Interviewer: The target is a KTSC domain-containing protein: MSTQLIKIFKNGSTNFVDLPAELDKNREVTKIYDYDGNELKINFLRDEVFYKGIWCQFQKKQGD

The starting binder is a nanobody, numbered sequentially along its chain: QVQLQESGGGLVQPGGSLRLSCAASGSTLTGHVVGWYRQVPGKERELVATIFVNGKTLFADSARGRFTISRGNAKNTVYLQMNNLKPEDTAVYYCWSIDYATGGPATWGQGTQVTVSS

Where do they meet?

Designer: On target strands carrying Thr3, Gln4, Leu5, Asp18, Pro20 and Tyr33, and the loop from Asp34 to Asn38. The binder's framework lies along the target's N-terminal stretch, while its CDRs gather around target Tyr35 and Asp36. All structures and binding effects here are computed, with none measured in a laboratory. Each step edits the reference, the best binder so far.

Interviewer: Where does Ala106→Pro, in CDR3, land relative to the starting design?

Designer: Above it in the predictions, so it becomes the reference. Alanine's backbone hydrogen-bonds to target Asp18, whereas proline, which has no amide hydrogen, packs against that residue. Some contacts with target Gln4, Leu5 and Phe16 disappear, so the gain is hard to trace, though proline may steady the loop.

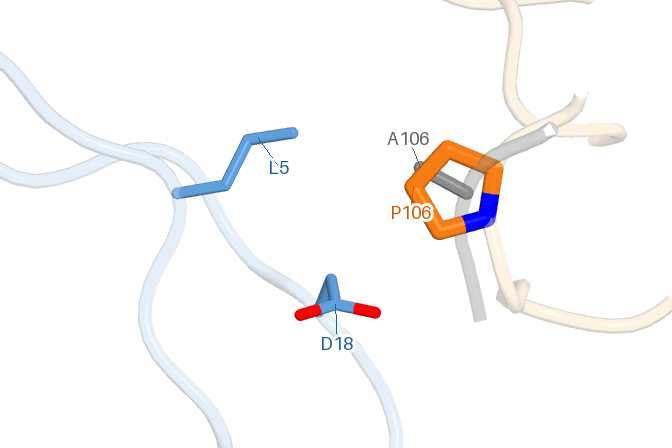
Binder Ala106→Pro beside target Leu5 and Asp18, with the old side chain gray, the new one orange and target residues blue. Each close-up shows one of several predicted models, with close polar atoms joined by dashes; the text follows the consensus of the predictions, so the two can differ.

Interviewer: Say we put Lys56→Arg into CDR2. Gain, loss or no real change?

Designer: No real predicted change, and lysine stays. Either long, positive side chain rests on target Gly37 and hydrogen-bonds to Asn38. Binder Phe52 picks up contact with target Asp34, without evident benefit.

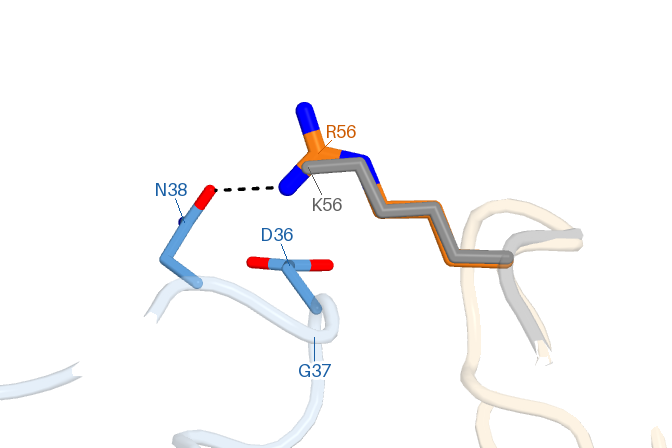
Binder Lys56→Arg beside target Asp36, Gly37 and Asn38.

Interviewer: Is complex formation favoured or disfavoured by Tyr100→Arg in CDR3?

Designer: Favoured in the model, and the edit is carried forward. In the reference, tyrosine only packs against target Tyr35. Arginine keeps that contact and adds a salt bridge to Asp36. Matching this acidic loop with a positive charge plausibly outweighs the hydrogen bond lost between binder Lys56 and target Asn38.

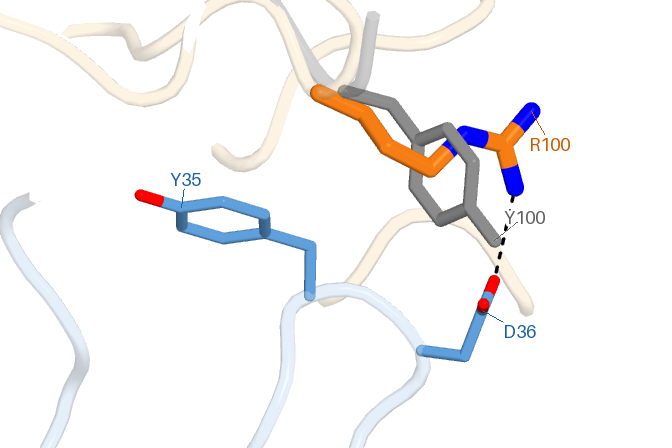
Binder Tyr100→Arg beside target Tyr35 and Asp36.

Interviewer: Would Trp96→Leu, at the base of CDR3, be a gain or a loss?

Designer: Neither, by prediction, so tryptophan remains. Both residues lie against target Leu5, although with leucine, binder Ile98 loses touch with target Asp18. A smaller hydrophobic side chain seems enough to cover Leu5 from here.

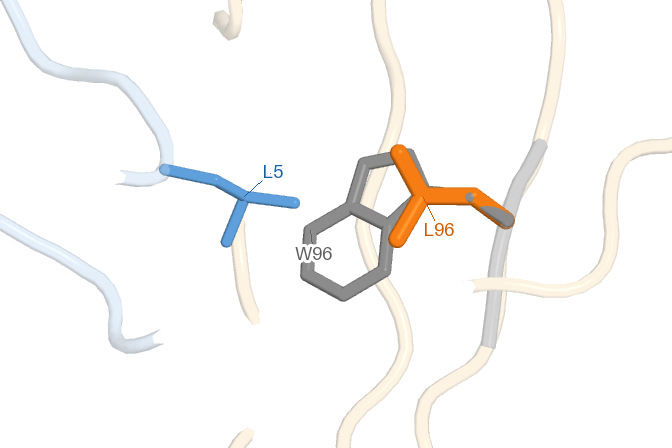
Binder Trp96→Leu beside target Leu5.

Interviewer: Where does Val33→Phe, in CDR1, land against the reference?

Designer: Far below it in predicted binding, and it is dropped. Valine touches target Tyr35, and phenylalanine reaches Leu5 and Pro20 as well. But binder Leu47 and Asp61 lose backbone hydrogen bonds to target Thr3 and Met1, and binder Leu58 leaves target Glu22. The ring may wedge the surfaces apart, gaining local contact at the expense of the wider fit.

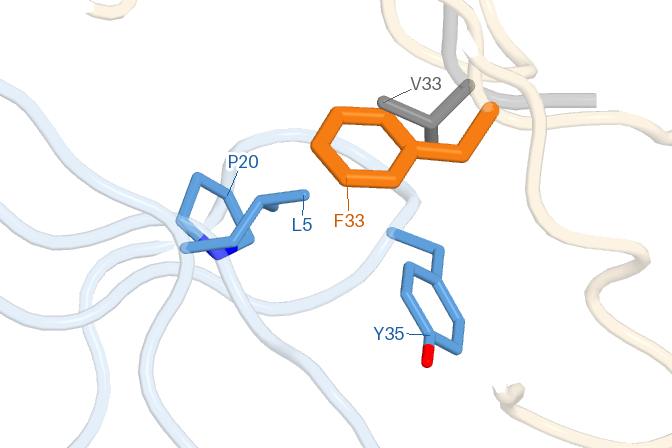
Binder Val33→Phe beside target Leu5, Pro20 and Tyr35.

Interviewer: Suppose we introduce Leu58→Phe in CDR2. What happens to binding?

Designer: A large predicted loss, so leucine stays. It fits against target Thr3, Glu22 and Tyr33, and phenylalanine gives up Thr3. Binder Asp61 also loses its hydrogen bonds to target Met1, and binder Val53 stops packing on target Tyr35. A flat, rigid ring apparently fits this spot poorly.

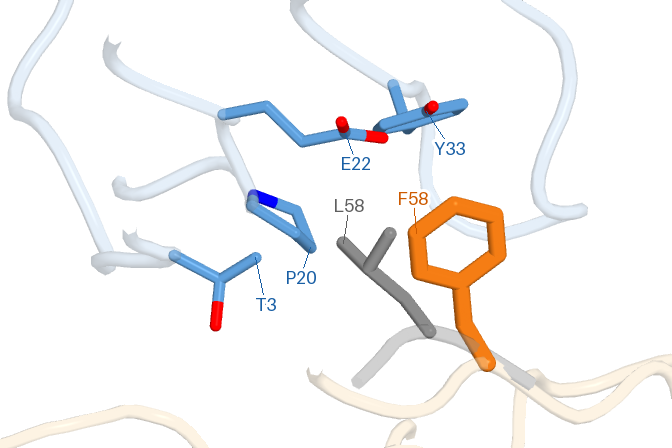
Binder Leu58→Phe beside target Thr3, Pro20, Glu22 and Tyr33.

Interviewer: Do Gly55→Asn in CDR2 and Pro106→Ile together favour the complex or disfavour it?

Designer: They are predicted to favour it, and both enter the reference. Position 55 has no lasting target contact with either residue. Proline by now only grazes target Leu5 and Asp18, while isoleucine settles against Asp18. Binder Tyr37 and Arg45 gain hydrogen bonds to target Gln4, and binder Lys56 regains its bond to target Asn38. The edits arrive together, so neither can take the credit alone.

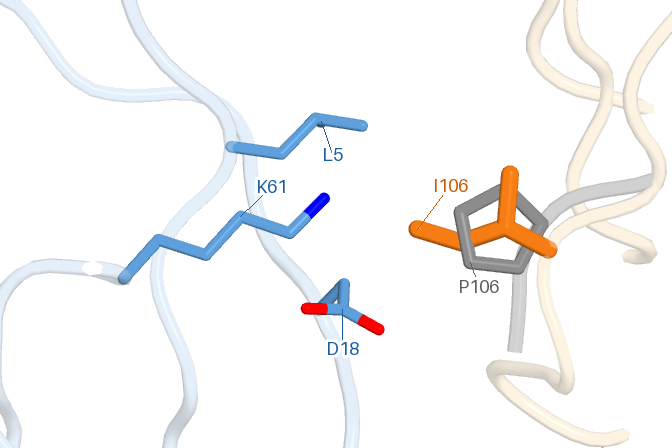
Binder Pro106→Ile beside target Leu5, Asp18 and Lys61.

Interviewer: Would Phe59→Trp in CDR2, combined with Ile106→His, be a gain or a loss?

Designer: A large computed loss, and neither is kept. Either ring at 59 just brushes target Met1 and Thr3. Histidine trades isoleucine's packing on target Asp18 for a backbone hydrogen bond to it, and leans onto Leu5. Binder Pro105 reaches target Phe16, but binder Tyr37 loses its hold on target Gln4 and Leu5. This step alone cannot divide the blame.

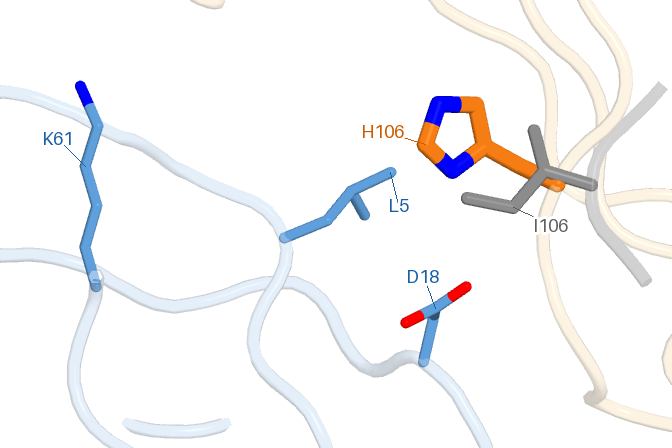
Binder Ile106→His beside target Leu5, Asp18 and Lys61.

Interviewer: Where does Phe59→Ile land?

Designer: Below the reference in the model, so phenylalanine stays. Its light touch on target Met1 and Thr3 vanishes with isoleucine. Binder Asp61 loses its hydrogen bonds to Met1, and binder Leu47 changes how it bonds to Thr3. The ring may support the binder surface that receives the target's N-terminus, despite making little contact itself.

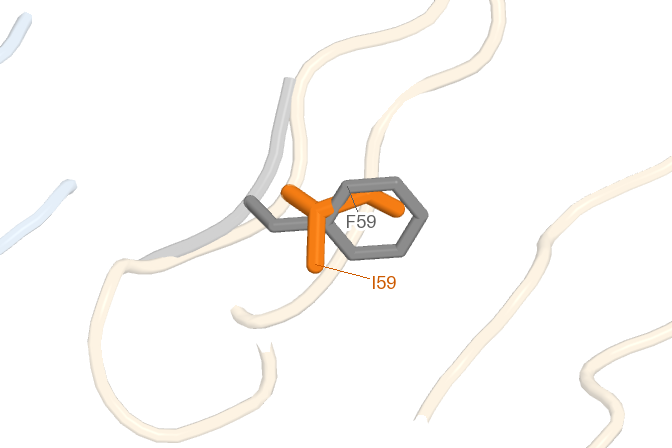
Binder Phe59→Ile, with no target residue close enough to be drawn.

Interviewer: Say we make Ile106→His on its own. Gain, loss or no real change?

Designer: A predicted loss, and isoleucine remains. Histidine hydrogen-bonds to target Asp18 through both backbone and side chain, yet it again moves onto Leu5, and binder Tyr37 again lets go of target Gln4 and Leu5. The new polar contacts seem not to repay that. The drop is smaller than with Phe59→Trp included, suggesting that tryptophan adds its own cost.

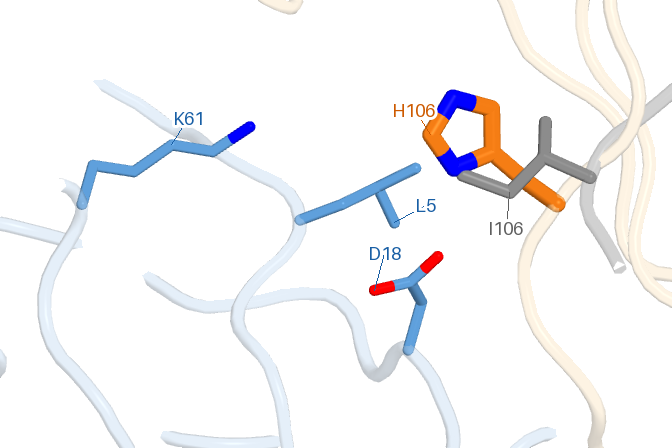
Binder Ile106→His, made alone, beside target Leu5, Asp18 and Lys61.

Interviewer: Does Arg100→Lys favour or disfavour complex formation?

Designer: Neither, according to the model, so arginine is retained. Lysine likewise lies against target Tyr35 and forms a salt bridge with Asp36. What seems to matter is a positive charge on a long stem, which both provide.

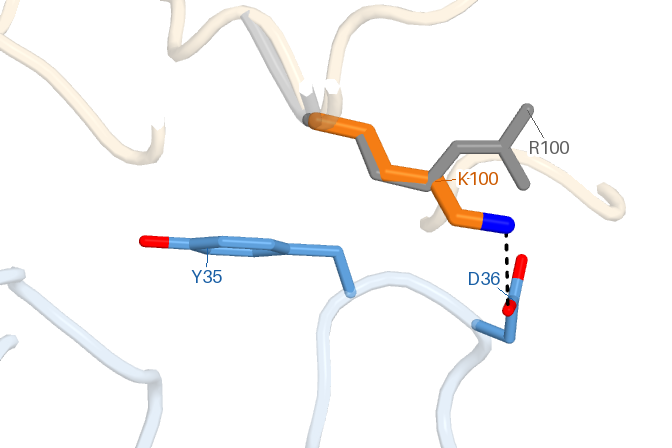
Binder Arg100→Lys beside target Tyr35 and Asp36.

Interviewer: Would Ile106→Leu help or hurt binding?

Designer: It is predicted to hurt, and is set aside. Leucine packs against target Leu5 instead of Asp18. Binder Lys56 gains a hydrogen bond to the backbone of target Gly37, but binder Tyr37 loses its contacts with target Gln4 and Leu5, as with histidine. Leucine and isoleucine are isomers, so shape is the likely cause: branching farther from the backbone may put bulk where it disturbs Tyr37.

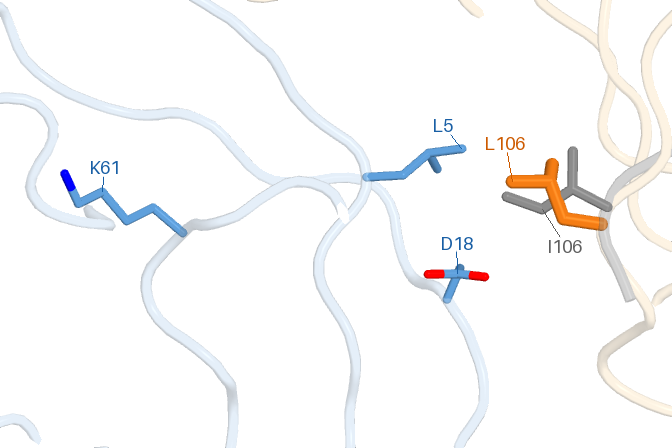
Binder Ile106→Leu beside target Leu5, Asp18 and Lys61.

Interviewer: How does Ile98→Phe, in CDR3, compare with the reference?

Designer: It falls far below in predicted binding, so isoleucine stays. Isoleucine spans target Leu5, Asp18 and Tyr35, while phenylalanine keeps only Tyr35. Even that target residue loses its packing with binder Val53 and its hydrogen bond to the backbone of binder Gly103. The ring is probably too bulky to sit among those neighbours.

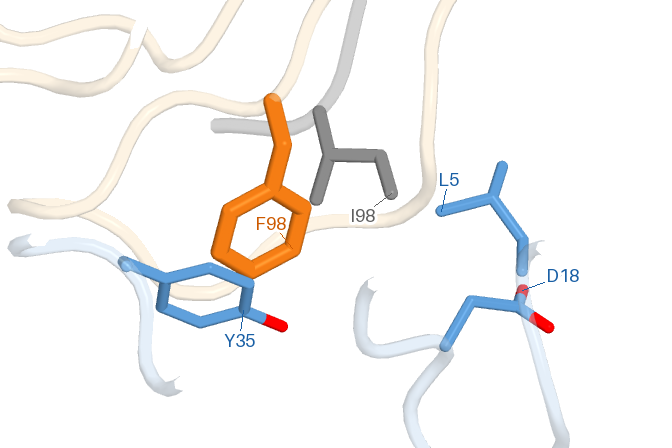
Binder Ile98→Phe beside target Leu5, Asp18 and Tyr35.

Interviewer: Suppose we build in Val33→Ile. Does binding change?

Designer: Not appreciably in the prediction, and valine remains. Isoleucine keeps target Tyr35 and reaches Pro20, while binder Ile98 loses contact with target Leu5, perhaps an even trade. There seems to be room for an extra carbon here, though not for phenylalanine's ring.

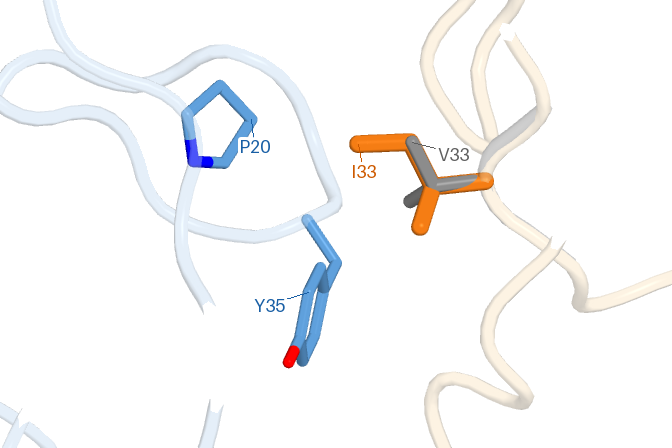
Binder Val33→Ile beside target Pro20 and Tyr35.

Interviewer: Is the complex favoured or disfavoured by Ile98→Arg?

Designer: Strongly disfavoured in the model, so it is discarded. Arginine touches target Val17 and Tyr35 and hydrogen-bonds to the latter, but gives up Leu5 and Asp18, forming no salt bridge with that aspartate. Binder Val53 and Gly103 lose the same Tyr35 contacts as with phenylalanine. Such different replacements behaving alike suggests that the site needs isoleucine's compact shape.

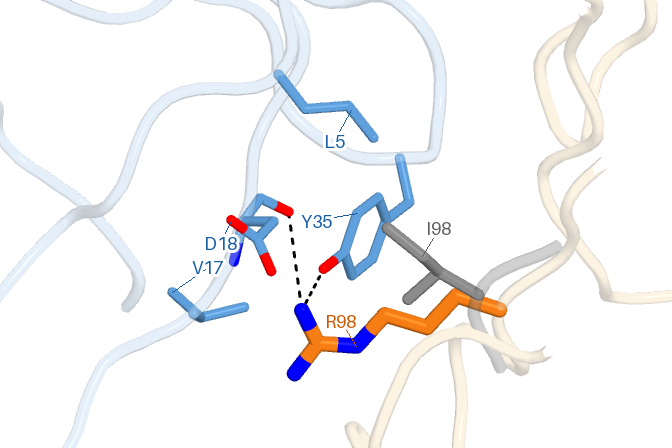
Binder Ile98→Arg beside target Leu5, Val17, Asp18 and Tyr35.

Interviewer: Would Lys56→Arg be a gain or a loss on the current reference?

Designer: Again neither, as predicted, and lysine is kept. Arginine reproduces its packing on target Gly37 and its hydrogen bond to Asn38. The two look interchangeable here even after the intervening edits.

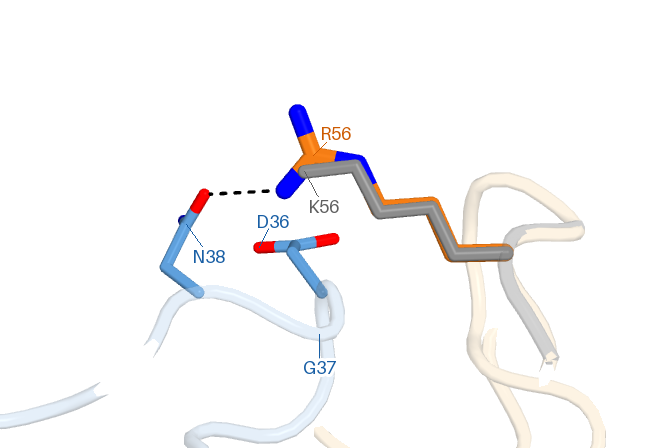
Binder Lys56→Arg in the updated reference, beside target Asp36, Gly37 and Asn38.

Interviewer: Where does Ile106→Glu land relative to the reference?

Designer: Far below it in the predictions, so isoleucine stays. Glutamate forms a salt bridge with target Lys61, but puts a negative charge beside target Asp18, where isoleucine packs. It also shifts onto target Leu5, and hydrogen bonds from binder Tyr37 and Arg45 to the target's Gln4–Leu5 segment are lost. Repulsion probably compounds the disruption seen with histidine and leucine.

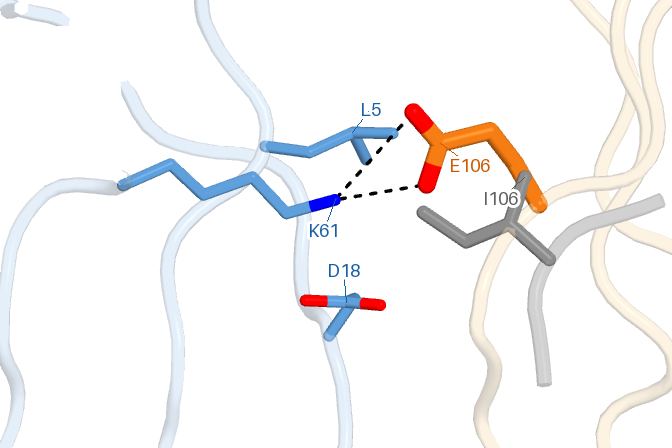
Binder Ile106→Glu beside target Leu5, Asp18 and Lys61.

Interviewer: Which design comes out best overall?

Designer: The one with Gly55→Asn, Tyr100→Arg and isoleucine in place of the original Ala106. Its modelled interface is confident, and it is predicted to bind far better than the start. Its sequence is: QVQLQESGGGLVQPGGSLRLSCAASGSTLTGHVVGWYRQVPGKERELVATIFVNNKTLFADSARGRFTISRGNAKNTVYLQMNNLKPEDTAVYYCWSIDRATGGPITWGQGTQVTVSS

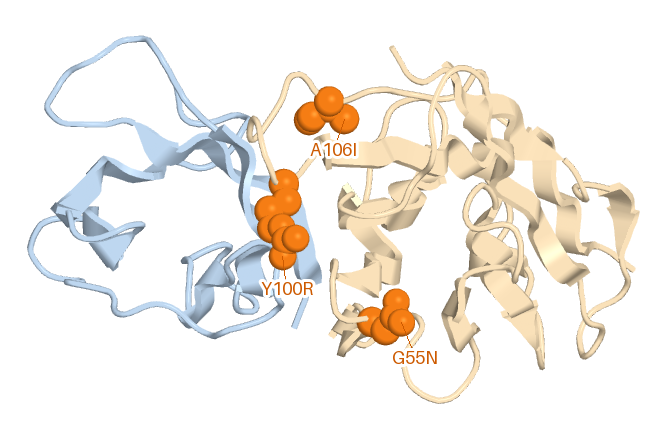
The final complex, with the target pale blue, the binder pale orange and side chains that differ from the start as orange spheres.

Interviewer: What does this target want from a binder?

Designer: The predictions favour holding its N-terminal stretch and its Tyr35 loop at once. Binder Tyr37, Arg45, Leu47 and Asp61 secure target Met1 through Leu5, largely by hydrogen bonds involving backbone. Binder Phe52, Val53, Asn54 and Gly103 grip the loop. Those positions go unedited, so their roles are inferred from contacts.

Around them, the model prefers compact hydrophobic binder residues: valine or isoleucine at 33, leucine at 58, and isoleucine at 98 and 106. It favours arginine or lysine at 100, facing target Asp36, and phenylalanine at 59. It accepts lysine or arginine at 56 and tryptophan or leucine at 96, while the contribution of binder Asn55 remains unresolved.

The predictions argue against phenylalanine at 33, 58 or 98, arginine at 98, and isoleucine at 59. At 106, avoid side chains that press onto target Leu5 and unsettle binder Tyr37, above all an acidic one beside target Asp18. A new local contact tends not to pay when it loosens the hold on the target's N-terminal stretch or on its Tyr35.